A serine at the tip of a helix marks this site, in a motif where carrier domains typically attach their phosphopantetheine arm. The target is a carrier domain-containing protein from Pseudomonas, and its partner is an 83-residue minibinder. Nothing here rests on a binding measurement: structures and effects alike are predictions.

Target sequence: MSNTDRLIKVFSTTVGRELNREELTGGNLISSLGLNSIDALQLLIQVETEFGFNIEDEELSIDLVDSLERLETFVAGKQPVRTA

Starting binder: PIEELVDRVIAAGRRLGVDTSAYSRDFIRSFVSVLLGPPGEATPELIRREVRAFRKFNSGEIDDRLISAAEEVLLEYVAEQNN

This is the structural model for those sequences.
């Protein structure tokens, strides 16, 4: 299962319905999905749980959870170092 | 228990000057629940981290004094569990 598919699942769980990739393009997701600040924190926590890492204080930003593309890039950078 | 913690947060917020009637009880319950996390896993360190994260995400929806009240109550609660 791709990182993108896993992130779509996280957003869908938070919103309470199944979302497709097209709904999650273009940024400003918090606003476009009608989420509040509690939902944004919940998204952050769900991302950490799903991928098994902690987001550092310096990396915390609402912009991070507001874009699927940015989350994809961030998650890829947090995964264990590949030896190949 | 979540409901007692919600009551304590409302009382603490009022002491700090917050109009707690501006928030539904369900909203406050959701807020407290997210900050507290899974039962039995809360630590002072985790609570402080979650509050720091929330403050970065809060676009003015929740008065900062209510956030502080919630942190105080949850830190007290965790201390109570260690006695």
């Amino acid at each position: 299962m791709s990182n993108t598919d896993r992130l779509i699942k996280v957003f869908s769980t938070t919103v309470g319905r199944e979302l497709n990739r097209e709904e999650l393009t273009g940024g400003n997701l918090i606003s476009s999905l009608g989420l509040n600040s509690i939902d944004a924190l919940q998204l952050l926590i769900q991302v950490e749980t799903e991928f098994g890492f902690n987001i550092e204080d310096e990396e915390l930003s609402i912009d991070l959870v507001d874009s699927l593309e940015r989350l994809e890039t961030f998650v890829a950078g947090k995964q264990p170092v590949r030896t190949a | 228990p979540i409901e007692e913690l919600v009551d304590r947060v409302i009382a603490a917020g009022r002491r700090l000057g917050v109009d707690t009637s501006a928030y539904s009880r369900d909203f406050i319950r959701s807020f407290v629940s997210v900050l507290l996390g899974p039962p039995g896993e809360a630590t002072p360190e985790l609570i402080r981290r979650e509050v720091r994260a929330f403050r970065k995400f809060n676009s003015g929806e929740i008065d900062d004094r209510l956030i502080s009240a919630a942190e105080e109550v949850l830190l007290e609660y965790v201390a109570e569990q260690n006695n």

Each round mutates the incumbent, the best design so far. Residues belong to the binder unless identified as the target's.

Q: Round 1 is K56F/F57W, on the binder's third helix. K56 rests against target D57 and L60 and hydrogen-bonds to the backbone of that aspartate. F57 sits among target A40, L41, L44, S61 and I62, its backbone bonded to target S37. What do bulkier aromatics do here?

A: The calculation strongly disfavors the pair. No reliable binding arrangement emerges, so there are no new contacts to read. Crowding or the loss of the lysine's hydrogen bond could be responsible.

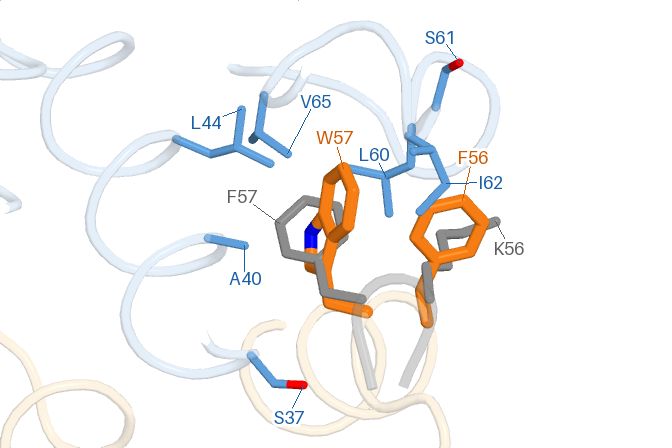
K56F/F57W, with old side chains in gray, new ones in orange and target residues, including L44, L60 and I62, in blue. Throughout, dashed lines are the polar contacts of just the one model drawn; the text counts only contacts that most of the models share.

Q: Round 2 makes F57W alone, in the same mostly nonpolar pocket around target L41 and L44. What happens with K56 left in place?

A: It is disfavored, though less severely than the pair. Again the binder cannot be placed with confidence. The pocket probably lacks room for tryptophan's double ring.

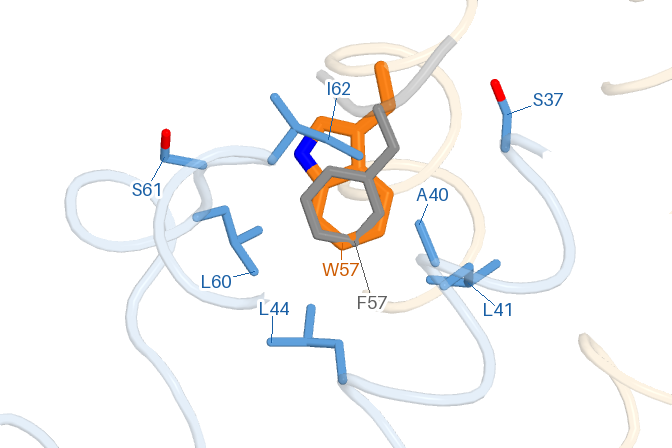
F57W beside target A40, L41, L44 and I62.

Q: On the second helix, F31 leans on target I38. How does F31L fare in round 3?

A: The calculation has no real preference, and the starting design stays. Leucine only grazes target I38, while S30 moves into contact with it and E61 leaves target N36. The aromatic ring appears dispensable.

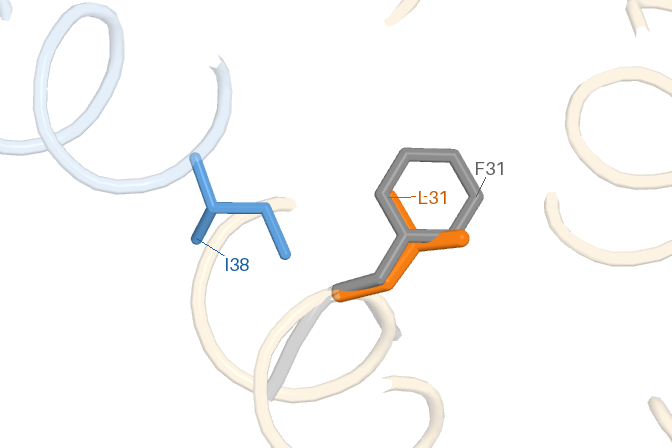
F31L next to target I38.

Q: Round 4 is G13A/F57L. G13, in the first helix, has no lasting contact with the target, whereas F57 fills the pocket. What is the net effect?

A: It is a draw, and neither mutation is kept. A13 stays out of the interface. L57 touches target A40, L41, L44 and I62 but lacks the backbone bond to target S37. Leucine seems to fit, although its effect cannot be separated from the alanine's.

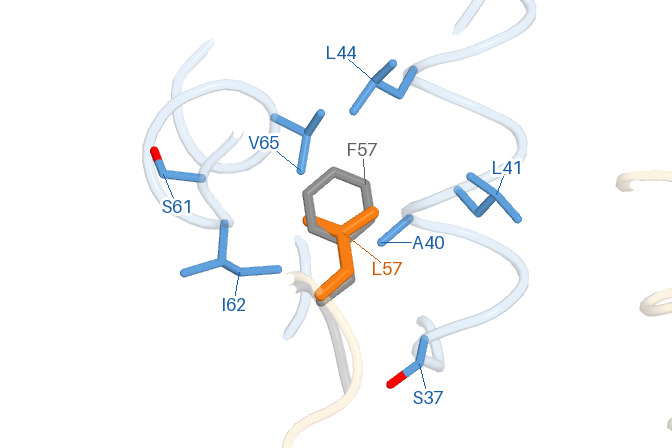
F57L among target A40, L41, L44 and I62.

Q: F54, on the third helix, covers target S37, I38 and L41. What follows when round 5 makes it polar with F54Q?

A: The calculation favors it, and F54Q joins the incumbent. Glutamine still lies against target I38 and L41 and adds a hydrogen bond to target S37, although F57 loses its backbone bond to that serine and E61 leaves target N36. An amide on a nonpolar stem plausibly suits this border between polar and greasy surface.

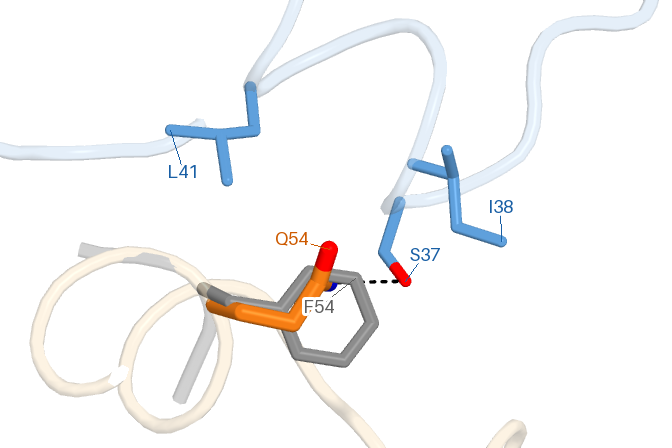
F54Q with target S37, I38 and L41.

Q: One turn away, E50 touches target I45 and lies near the like charge of target E48. What does round 6 get from E50M?

A: The result is essentially unchanged, so E50 remains. Methionine keeps the contact with target I45, while Q54 slips off target I38. Any relief from repulsion may be small or offset by that loss.

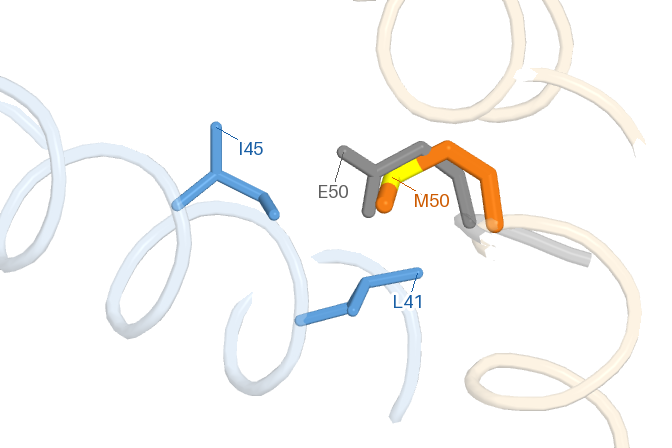
E50M near target L41 and I45.

Q: Round 7 tries Q54T, exchanging one polar residue for another where glutamine bonds to target S37 and touches target I38 and L41. How do they compare?

A: Threonine is disfavored. It loses the hydrogen bond and scarcely reaches either nonpolar residue. New bonds from K56 to the backbone of target L60, and from the F57 backbone to target S37, apparently cannot make up for a side chain that is too short.

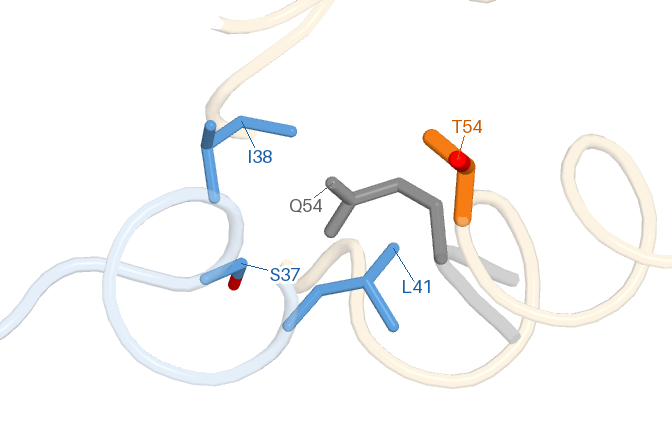
Q54T facing target S37, I38 and L41.

Q: With Q54 in place, F57 contacts target A40, L41, L44, L60, S61 and I62. What does F57L do by itself in round 8?

A: It is favored by the calculation and carried forward. Leucine keeps those neighbors except target L60. Q54 gains a bond to the backbone of target S37, E61 regains target N36, and K56 trades its hydrogen bond with target D57 for simple contact. The smaller residue may let Q54 settle in; the draw in round 4 involved F54 and A13, so context probably matters.

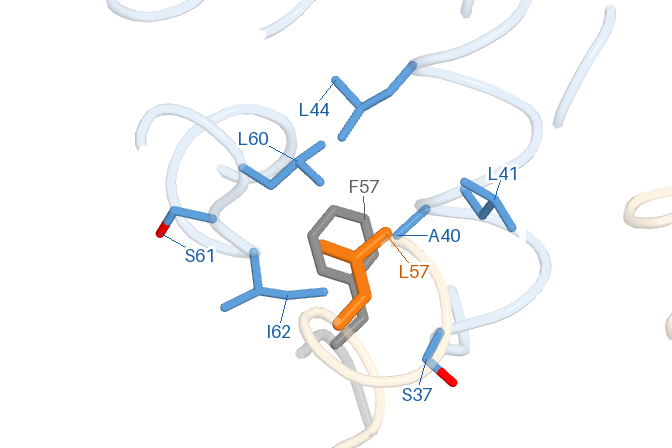
F57L surrounded by target L41, L44, L60 and I62.

Q: F27, on the second helix, presses against target I38. How is F27D received in round 9?

A: The calculation disfavors it. Aspartate hardly meets target I38, V34 loses that contact too, and E61 parts from target N36. A short, charged side chain is probably poor cover for an isoleucine.

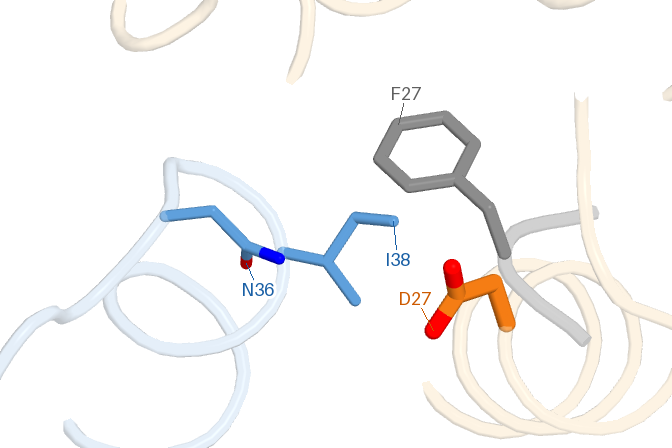
F27D near target N36 and I38.

Q: Farther along that helix, V34 meets target I38, L41 and Q42. What does the extra carbon of V34L do in round 10?

A: The mutation is disfavored, even though leucine keeps those partners and also reaches target I45. The contacts do not explain this result.

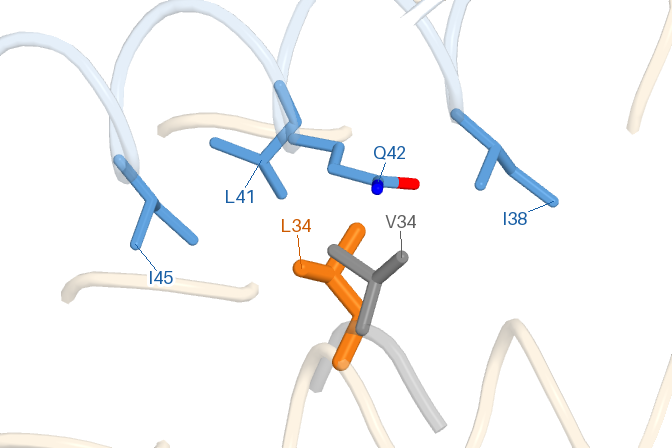
V34L with target I38, L41, Q42 and I45.

Q: Round 11 combines F31L/E50N. F31 lies on target I38, and E50 on target I45, close to target E48. Where does the combination land?

A: The calculation favors it, and both mutations enter the incumbent. L31 sits against target I38, N50 only brushes target L41 and I45, and A53 gains contact with target L41. A short, neutral residue at 50 may ease repulsion and let the helix approach. Yet E50M removed the charge without benefit, and F31L was tested alone only in an earlier background, so the credit belongs to the pair.

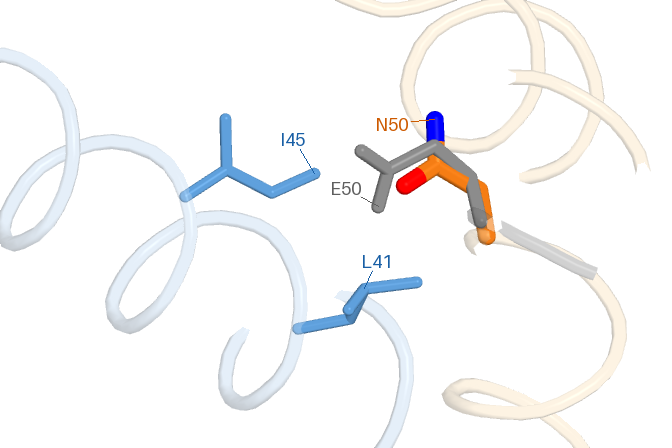
E50N beside target L41 and I45.

Q: R52, on the third helix, forms a salt bridge with target D57, and L57 occupies the pocket. What comes of R52E/L57I in round 12?

A: This pair is disfavored. E52 puts a negative charge beside target D57. Isoleucine touches target S37, A40 and L41 but gives up target L44, S61 and I62, and E61 no longer nestles against target S37. Repulsion, a poorly filled pocket or both could account for it.

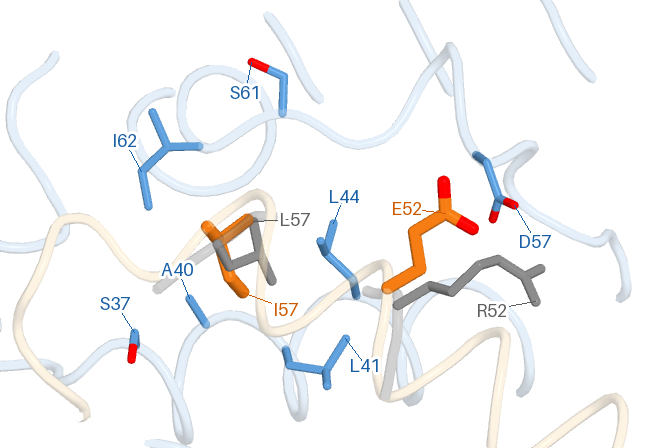
R52E/L57I with target L41, L44, D57 and I62.

Q: E61, in the loop after the third helix, touches target S37 and hydrogen-bonds to its side chain and backbone. Does shortening it with E61D matter in round 13?

A: The calculation is indifferent, and E61 stays. Aspartate preserves those interactions. S59 and the L57 backbone gain bonds to target S37, while Q54 loses its bond to the serine's side chain and A53 leaves target L41. The gains and losses may cancel.

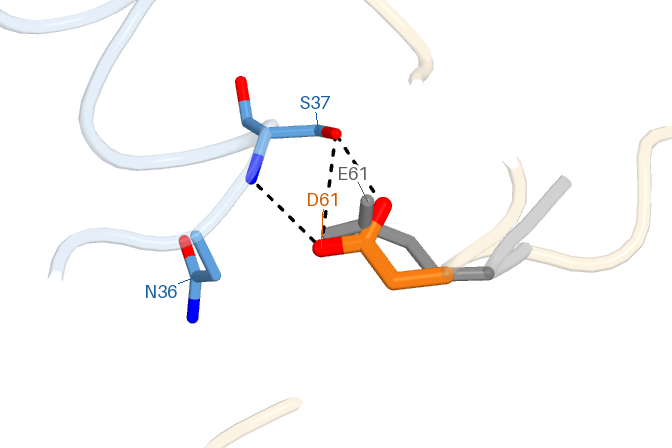
E61D alongside target N36 and S37.

Q: Q54 now bonds to both the backbone and side chain of target S37 while touching target I38 and L41. How does Q54F perform in this background in round 14?

A: The return to phenylalanine is disfavored. The ring contacts the same residues without hydrogen bonds, E61 loses part of its hold on target S37, and A53 leaves target L41. The L57 backbone does gain a bond to the serine, but as in round 5, glutamine's amide seems the more useful partner.

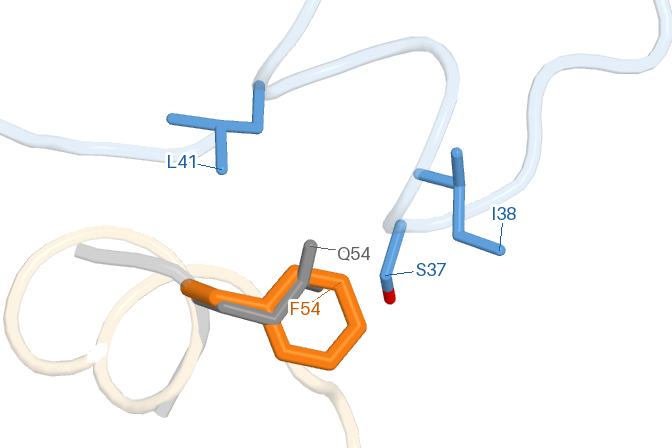
Q54F against target S37, I38 and L41.

Q: R49, early in the third helix, makes a salt bridge with target E48 and a hydrogen bond to the backbone of target I55. What does round 15 show for R49H?

A: The calculation disfavors histidine. It replaces both interactions with a hydrogen bond to target D57, and A53 shifts from target L41 to target L60. Being shorter and mostly neutral, it probably cannot do arginine's job.

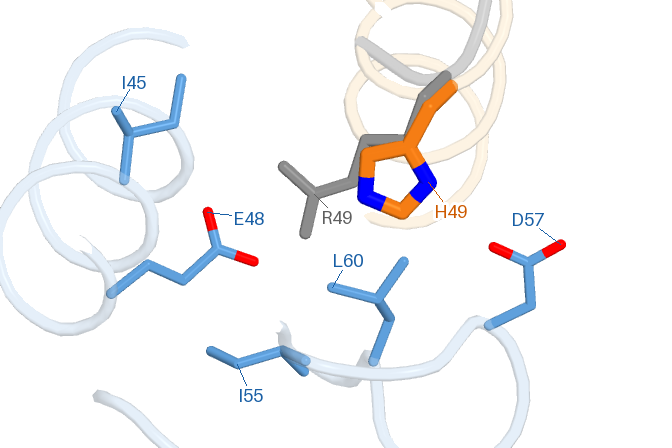
R49H with target E48, I55 and D57.

Q: Round 16 is R49M/N58H. R49 links target E48 and I55, while N58, in the loop, makes only glancing contact with target S37. What should we expect?

A: The variant is heavily disfavored, with no dependable placement on the target. Methionine can supply neither arginine's charge nor its hydrogen bond, a plausible cause, although H58 may contribute.

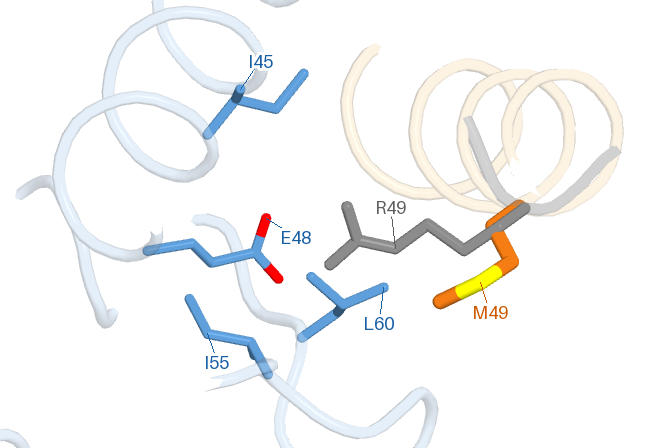
R49M near target E48 and I55, with the variant superimposed on the earlier design's pose.

Q: In round 17, R49Y/L57H alters the partner of target E48 and I55 together with the leucine among target A40, L41, L44, S61 and I62. How do the new rings fare?

A: They are disfavored by a wide margin. Tyrosine keeps the bond to the backbone of target I55 but has no salt bridge. Histidine touches target S37, A40, L44 and I62, losing target L41 and S61, and A53 and E61 also shed contacts. The missing charge and a polar ring in a greasy pocket are both suspects.

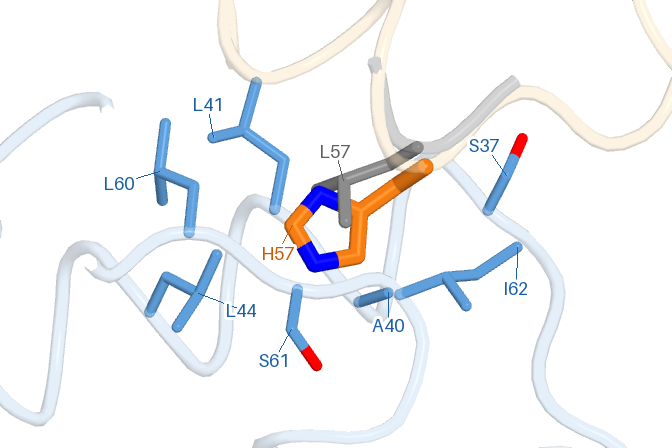
L57H amid target S37, A40, L44 and I62.

Q: Round 18 brings R52S/I62V. R52 pairs with target D57, and the binder's loop residue I62 rests on target I38. What do smaller side chains do?

A: The calculation disfavors them. Each falls almost out of reach of its partner, and Q54 loses its bond to the backbone of target S37. Length probably matters at one or both positions.

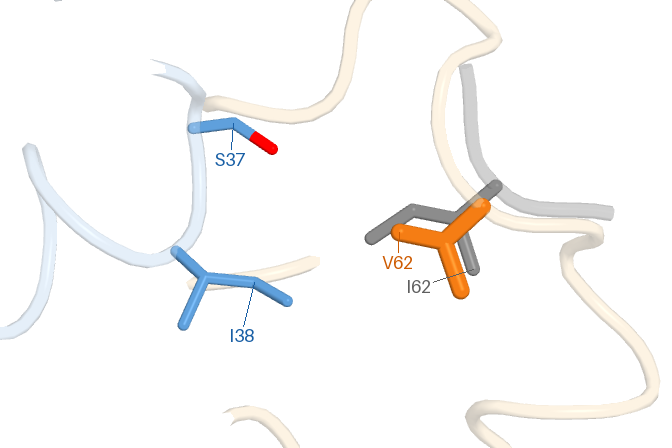
I62V on the binder, near target S37 and I38.

Q: L31 lies against target I38. What is the verdict on L31K in round 19?

A: Lysine is strongly disfavored. It still contacts target I38, but Q54 loses that residue and its bond to the backbone of target S37, and A53 leaves target L41. A charge in this nonpolar cluster is likely costly to bury and may unsettle its neighbors.

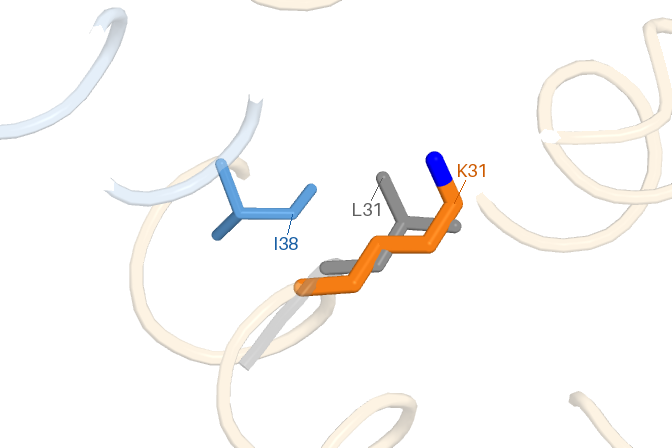
L31K beside target I38.

The best design overall is the incumbent from round 11, carrying F31L/E50N/F54Q/F57L. The calculation favors it strongly over the start and predicts its interface with confidence.

Final binder: PIEELVDRVIAAGRRLGVDTSAYSRDFIRSLVSVLLGPPGEATPELIRRNVRAQRKLNSGEIDDRLISAAEEVLLEYVAEQNN

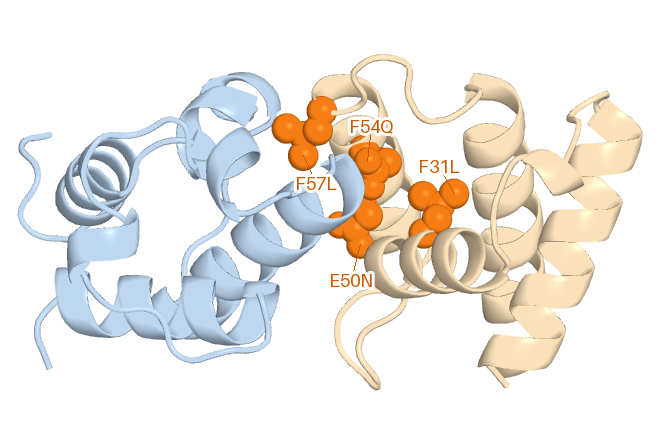
The whole final complex, with the target in pale blue, the binder in pale orange and side chains that differ from the start as orange spheres.

Around target I38, the predictions favor nonpolar cover from binder F27, L31, V34 and I62. At target S37, they favor hydrogen-bonding partners: glutamine at 54, and either glutamate or aspartate at 61. For the pocket formed by target A40, L41, L44 and I62, they prefer leucine at 57 once Q54 is present. Opposite the acidic target E48 and D57, they favor arginines at 49 and 52, with the evidence clearest for 49. Asparagine at 50 is favored in combination with L31.

The predictions argue against charges at 27 and 31, leucine at 34, threonine or phenylalanine at 54, tryptophan at 57 and replacing R49. Variants that replace R52, shorten binder I62, or put isoleucine or histidine at 57 are disfavored too, though each of those mutations is seen only alongside another.